Student: The target is a bacterial phage-related protein, with this sequence: MNAKIDEELMALPEDMRARFSRIAFLIEEMSLERIREPHVKHLYGSLWEIRMTSRTGIGRALYVVTAEKNVVVVRAFVKKTRKTPRHEIGLALERAKEVLR

The starting nanobody, numbered sequentially along its chain, is: QVQLVESGGGLVQAGGSLRLSCAASRRTSSIARMAWFRQAPGKEREFVAKIRLVDGLTTYGDSVKGRFTISRDKGKNTVYLQMDSLKPEDTAVYYCAAGGPSFIGRSPSAFAYWGQGTQVTVSS

Modelled complex:
């Protein structure tokens, strides 16, 4: 499972990957409570998103927070439309079940 | 699969230096960061240092900041830990760890791959 998600992140355009890495650094250096919009947004249930807007488009990394306070990405993609597709949320929630014991 | 092999451990007097190495096998697309942890007898595994492979950004545990330096060899899949001004309290088994970009955190659970460890002993 982790290998597929890592591949999704690495398949993002370089500028979106750079944005993701910057936000990941902020999450590690600051508490999760201090990271807010526009960088992250709550979606549904346990699911959150990291927002990676760039010149090439709108990227998203969907994540959950474990009991140990680790942030685990469960889906990464480039938005093709203005709305986050429901199937992306559904896939992310399915993957989240394996992460959230 | 990623395999990590540590080397460079040993016995050194307080105030001395050691350099640890960690070689990673192929499949580097699944590795975004590498780290060192340590575990002294009867204690929990402690974060020592981390390096992000895309840009070389480093982070250190408070107990080693200013004394230890993590680095990488761009031409090889190898990271190093330079340990200076060693103290008896640094005595531990040192573990190399690696993880992909999907886990964000400093805890052991944020890293998917681990070496078997190398012993560092600092005599007083």
């Amino acid at each position: 499972m982790n290998a597929k998600i890592d591949e999704e992140l690495m398949a993002l355009p370089e500028d979106m990957r750079a944005r993701f890495s910057r936000i990941a650094f902020l999450i590690e250096e600051m508490s999760l409570e201090r990271i807010r919009e526009p960088h992250v947004k709550h979606l549904y249930g346990s699911l959150w998103e990291i927002r990676m807007t760039s010149r090439t488009g709108i990227g998203r990394a969907l994540y959950v927070v474990t009991a140990e306070k680790n942030v685990v990405v469960v889906r990464a993609f480039v938005k093709k439309t203005r709305k986050t597709p429901r199937h992306e949320i559904g896939l992310a929630l399915e993957r989240a079940k394996e992460v959230l014991r | 699969q990623v395999q990590l092999v540590e080397s460079g451990g040993g016995l050194v007097q307080a105030g001395g230096s050691l350099r640890l190495s960690c070689a990673a096998s192929r499949r580097t697309s699944s590795i975004a960061r590498m780290a060192w942890f340590r575990q002294a007898p009867g204690k929990e595994r402690e974060f020592v240092a981390k390096i992000r492979l895309v840009d070389g950004l480093t982070t250190y545990g408070d107990s080693v900041k200013g004394r230890f330096t993590i680095s990488r060899d761009k031409g090889k899949n190898t990271v190093y830990l330079q340990m200076d001004s060693l103290k008896p309290e640094d005595t531990a088994v040192y573990y190399c760890a690696a993880g992909g970009p999907s886990f964000i955190g400093r805890s052991p659970s944020a890293f998917a791959y681990w070496g078997q460890g190398t012993q560092v002993t600092v005599s007083s």

Tutor: All structures and binding effects here are computational predictions, not experimental measurements.

Student: The binder's V54, in CDR2, has no steady contact with the target. Would V54I make the binder better?

Tutor: Probably not; it looks unchanged. Isoleucine only grazes target S21, apparently too little to matter, so the starting design remains the parent sequence.

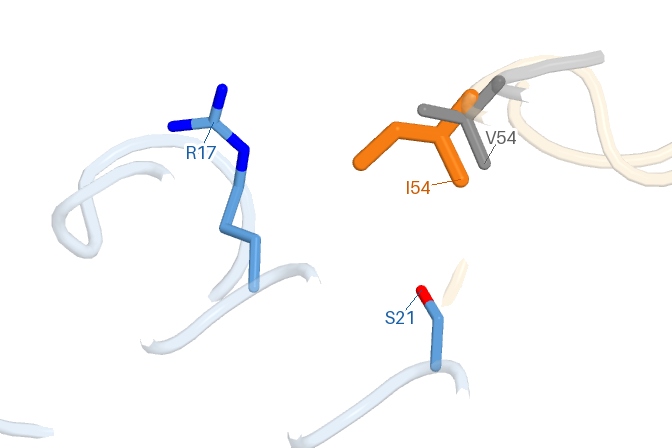
V54I near target R17 and S21, with the old side chain gray, the new one orange and target residues blue. In every panel, a dashed line is a polar contact in that particular model; a bond that most other predictions lack is treated as absent in the text.

Student: L57 rests against target F25, and the backbone of G105, in CDR3, hydrogen-bonds to target E28. Does L57I+G105K make the association less stable?

Tutor: Yes, predicted stability falls. I57 still meets F25, while K105 lies against target V71 and bonds to its backbone. Binder I104 loses target E28, and binder R52 shifts off target S21. A long side chain at 105 may disturb the loop's seating, though neither substitution is isolated.

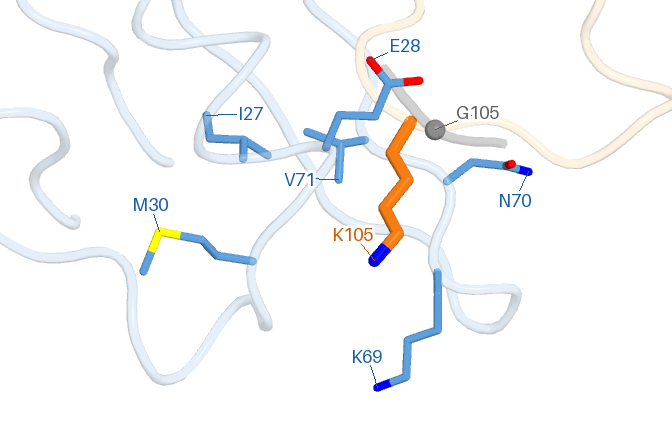
G105K with target I27, E28, N70 and V71.

Student: S30, in CDR1, skims target D6. S102 touches target I5 and hydrogen-bonds to D6 and the V73 backbone. Does the S30R+S102N variant retain less affinity than the parent sequence?

Tutor: Yes, it is predicted to retain less. R30 reaches target A3. N102 keeps I5 and V73 but trades the D6 bonds for one to target N2, which may be a poor exchange.

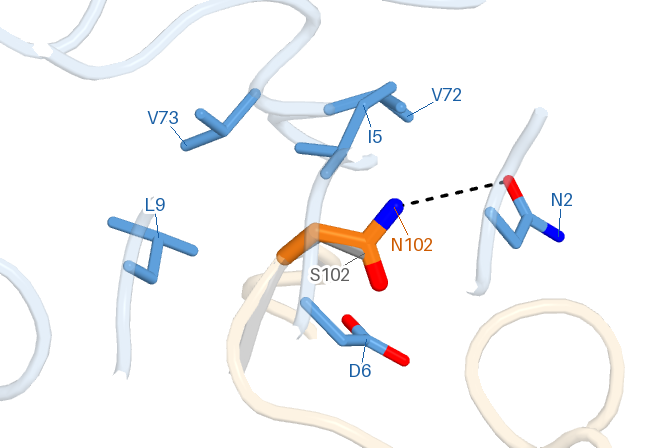
S102N with target N2, I5, D6 and V73.

Student: G100 lightly touches target D6. I104 nestles among target F20, A24, I27, E28 and V71, pairing backbones with V71. Does G100A+I104L give better affinity?

Tutor: No, predicted affinity is about equal. A100 still only brushes D6, and L104 keeps those contacts except I27. This largely hydrophobic pocket seems to accept a similarly sized aliphatic side chain.

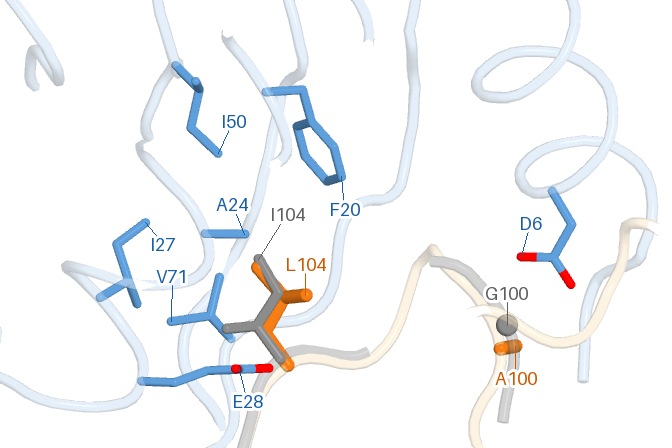
I104L and G100A with target D6, F20, A24, I27, E28 and V71.

Student: G105 has its backbone bond to target E28, and A110 grazes target N70. Tell me whether G105R+A110S gains or loses affinity.

Tutor: It loses a great deal of predicted affinity, and no reliable binding arrangement emerges. Contacts therefore cannot explain it, though the earlier lysine variant also hints that position 105 needs to stay small.

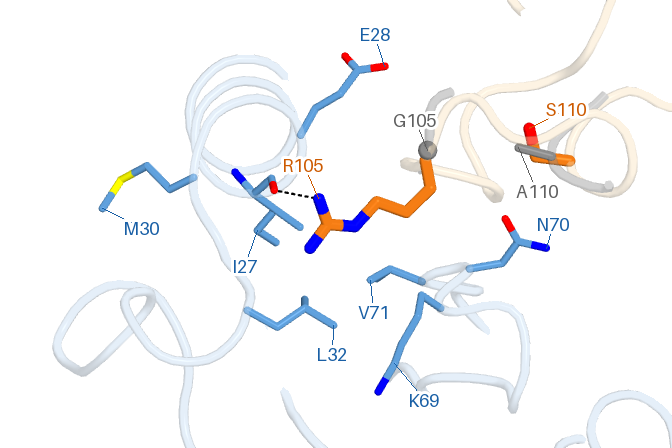
G105R and A110S with target I27, E28, N70 and V71.

Student: T59 brushes target E29, P101 sits against target D6 and L9, and R106 forms a salt bridge with E29. Would T59N+P101S+R106Y make the binder better?

Tutor: Probably not; it looks unchanged. N59 hydrogen-bonds to E29, the S101 backbone bonds to D6, and Y106 lies against target E28 and bonds to its backbone. These gains may offset the lost salt bridge and proline contacts.

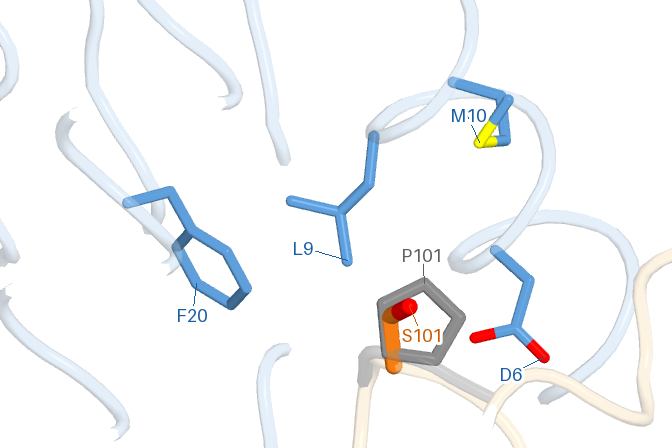
P101S with target D6, L9, M10 and F20.

Student: P101 touches target D6 and L9, S102 bonds to D6 and V73, and I104 fills the pocket by F20. Does P101E+S102Y+I104F make the association less stable?

Tutor: Yes, it is predicted to be less stable, with the binder's placement uncertain. Two aromatic rings might crowd the site, or glutamate might repel target D6; the effects cannot be separated.

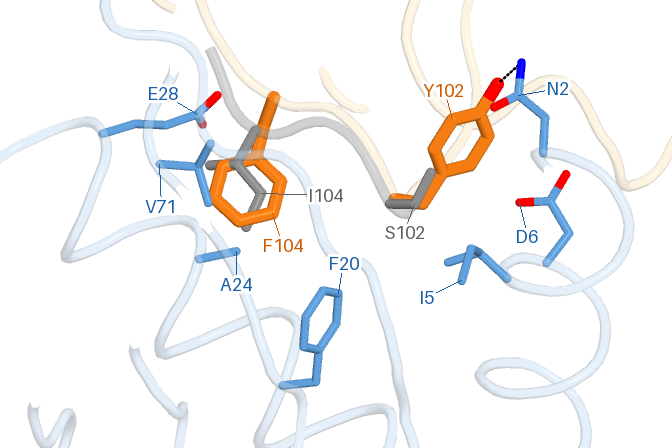
I104F and S102Y with target I5, D6, F20, A24 and V71.

Student: V54 lacks a steady partner, and S107 hydrogen-bonds to target N70. Does V54L+S107M retain less affinity?

Tutor: No, predicted affinity stays about the same. L54 skims target S21, and M107 only brushes target E68 and N70. The lost bond may be dispensable, or offset by binder S29 and P101 now touching target M10.

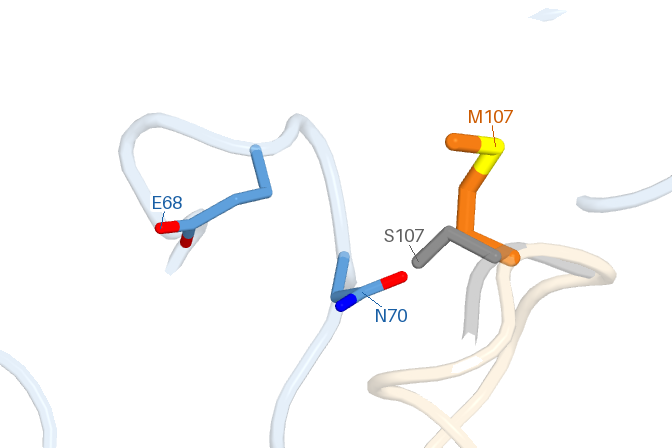
S107M with target E68 and N70.

Student: S30 makes only glancing contact with target D6. Does S30N give better affinity?

Tutor: No, the computed affinity is about equal. Asparagine sits more fully against D6, and binder P101 reaches target M10, but extra contact here seems worth little.

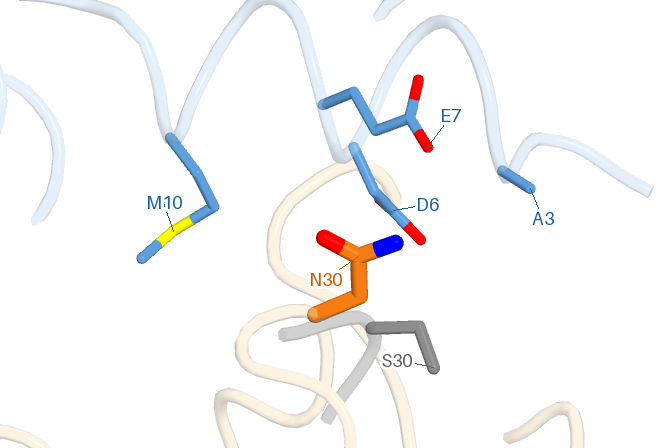
S30N with target A3, D6, E7 and M10.

Student: G100 grazes target D6, and I104 occupies the pocket between target F20, A24 and V71. Tell me whether G100H+I104Y gains or loses affinity.

Tutor: It loses predicted affinity, and no dependable complex emerges. Both variants with an aromatic residue at 104 fare worse, suggesting that the pocket cannot accommodate a ring, although each carries other substitutions.

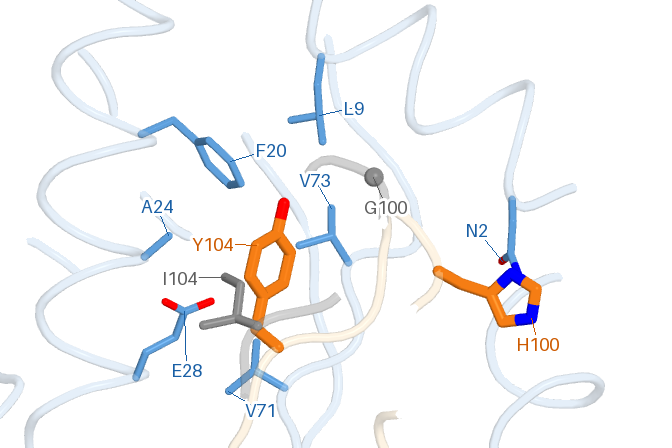
I104Y and G100H with target L9, F20, A24, E28 and V71.

Student: L57 leans on target F25, and the G105 backbone bonds to target E28. Would L57E+G105D make the binder better?

Tutor: Probably not; it looks far worse, and the binder cannot be placed with confidence. Added negative charge near target E28 and E29 plausibly causes repulsion. Yet variants with positive residues at 105 also suffer, so any side chain there may be awkward.

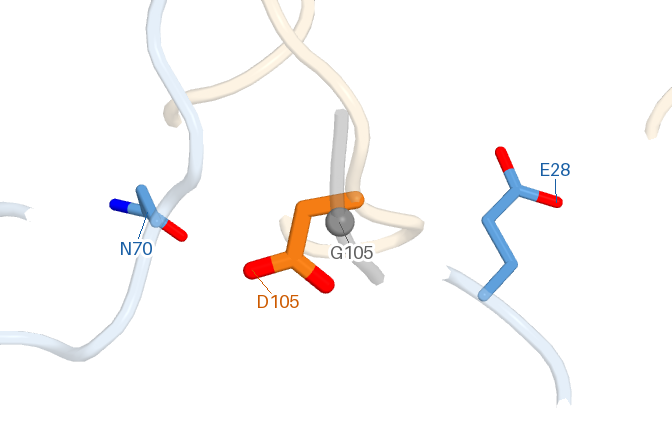
G105D with target E28 and N70.

Student: V54 has no steady contact, L57 touches target F25, and F103 lies against target N2 and V72. Does V54I+L57Y+F103V make the association less stable?

Tutor: No, it is predicted to become much more stable, and this becomes the parent sequence. Y57 contacts F25 and target E29, hydrogen-bonding to E29, so both its ring and hydroxyl find partners. V103 sits against target N70 and V72, while I54 grazes target S21. V54I alone changes little, which points to the other two substitutions without separating them. The gain comes despite losing the bond from binder G105 to target E28.

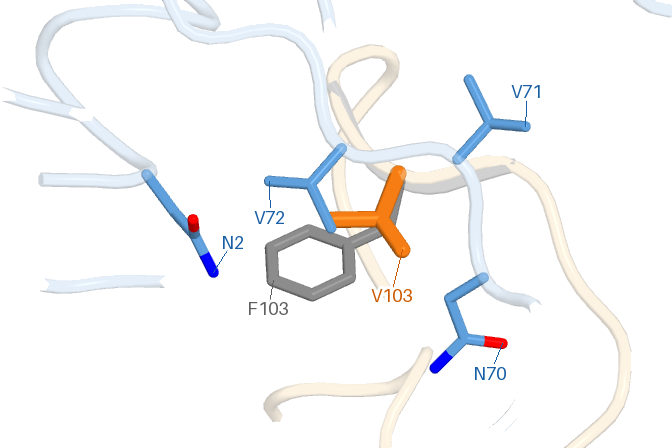
F103V with target N2, N70, V71 and V72.

Student: Now Y57 engages target F25 and E29, T59 brushes target E28, and S107 bonds to target N70. Does Y57D+T59I+S107L retain less affinity than this parent sequence?

Tutor: Yes, it is expected to retain less. D57 forms a salt bridge with target R22, I59 meets F25 and E28, and L107 only skims target E68 and N70. The salt bridge may not replace what tyrosine offers, though the lost N70 bond could also contribute.

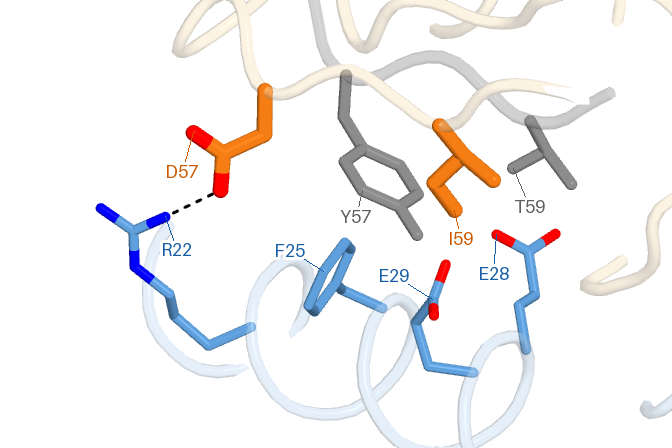
Y57D and T59I with target R22, F25, E28 and E29.

Student: K50, in CDR2, forms a salt bridge with target E28, and G100 hardly touches target D6. Does K50R+G100L give better affinity?

Tutor: Yes, predicted affinity is better, and both substitutions enter the parent sequence. R50 keeps the salt bridge and adds contact with target F25, L100 rests against D6, and binder R106 now also pairs with E28. Arginine's broad charged group may suit this acidic patch, and leucine may fill spare room; either could account for the gain.

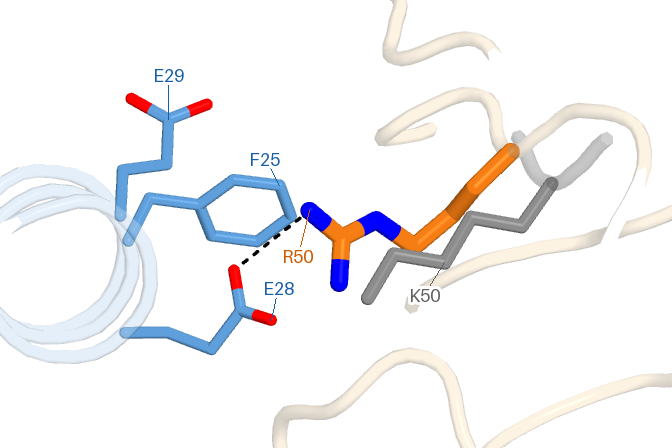
K50R with target F25, E28 and E29.

Student: I54 now touches target A18, S107 bonds to target N70, and S109 bonds to both target E68 and N70. Tell me whether I54L+S107E+S109T gains or loses affinity.

Tutor: It loses predicted affinity. L54 leaves A18 and just grazes target S21, T109 keeps only the N70 bond, and E107 gives up N70 to brush E68. Fewer hydrogen bonds and neighboring negative charges are plausible causes.

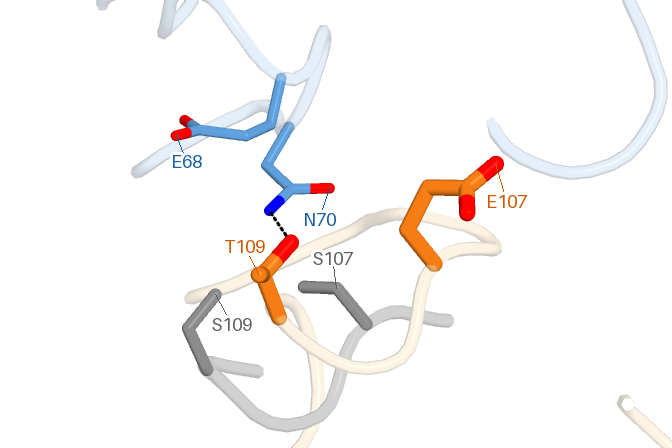
S109T and S107E with target E68 and N70.

Student: D55, in CDR2, has no steady contact with the target. Would D55G make the binder better?

Tutor: Probably, yes, and it joins the parent sequence. Glycine makes no steady contact either, so the effect looks indirect. Binder R33 and R50 leave target F25 and gain salt bridges to target E28 and E29, respectively, while binder Y57 loses its E29 bond. Removing a negative charge or freeing the loop's backbone might explain the improvement.

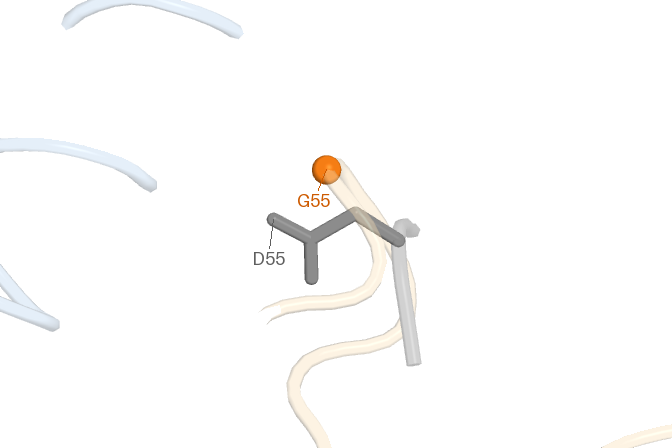
D55G, with no target residue close enough to be drawn.

Student: Y57 lies against target R22 and F25, S102 touches target I5 and bonds to D6 and V73, and S109 bonds to target N70. Does Y57S+S102D+S109R make the association less stable?

Tutor: Yes, predicted stability falls sharply. S57 keeps only F25. D102 preserves the backbone bonds but puts a negative charge beside D6. That likely repulsion and the missing tyrosine ring seem to outweigh a new salt bridge from R109 to target E68.

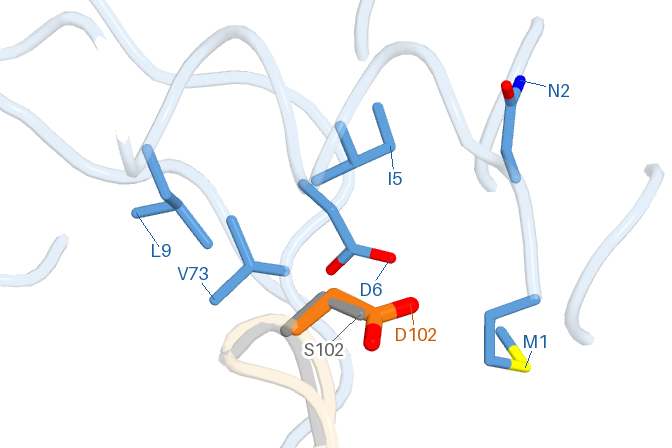
S102D with target N2, I5, D6 and V73.

Student: Which design comes out best overall?

Tutor: The one carrying K50R+V54I+D55G+L57Y+G100L+F103V, which is predicted to bind far better than the start, with a confidently modelled interface: QVQLVESGGGLVQAGGSLRLSCAASRRTSSIARMAWFRQAPGKEREFVARIRLIGGYTTYGDSVKGRFTISRDKGKNTVYLQMDSLKPEDTAVYYCAAGLPSVIGRSPSAFAYWGQGTQVTVSS

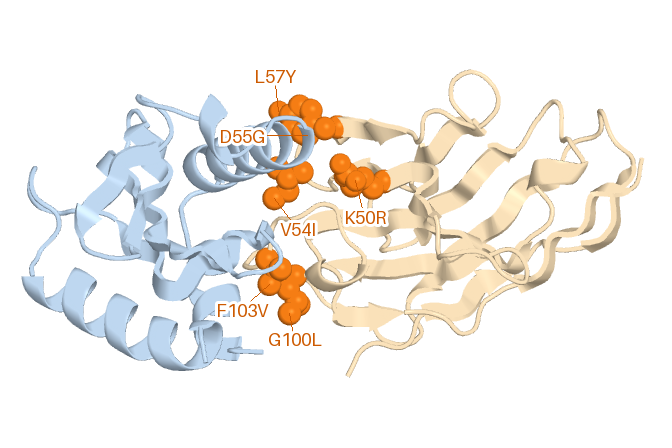
The whole final complex, with the target pale blue, the binder pale orange and side chains that differ from the start as orange spheres.

Student: What does this target want from a binder?

Tutor: The predictions favor a CDR3 that pairs its backbone with target V71 and V73. Position 102 suits a serine that bonds to target D6, and 104 an isoleucine or leucine in the pocket lined by target F20, A24 and V71. The best design surrounds these with leucine at 100, proline at 101, valine at 103 and glycine at 105, while serine at 109 bonds to target N70.

They also favor binder arginines at 33, 50 and 52 facing the acidic patch of target E28 and E29, tyrosine at 57 against target R22 and F25, and glycine over aspartate at 55.

They disfavor aromatic rings at 104, larger or charged residues at 102 and 105, and acidic side chains near target D6, E28, E29 or E68. Most of these preferences are inferred from combined substitutions; D55G is the only predicted gain traced to a single one.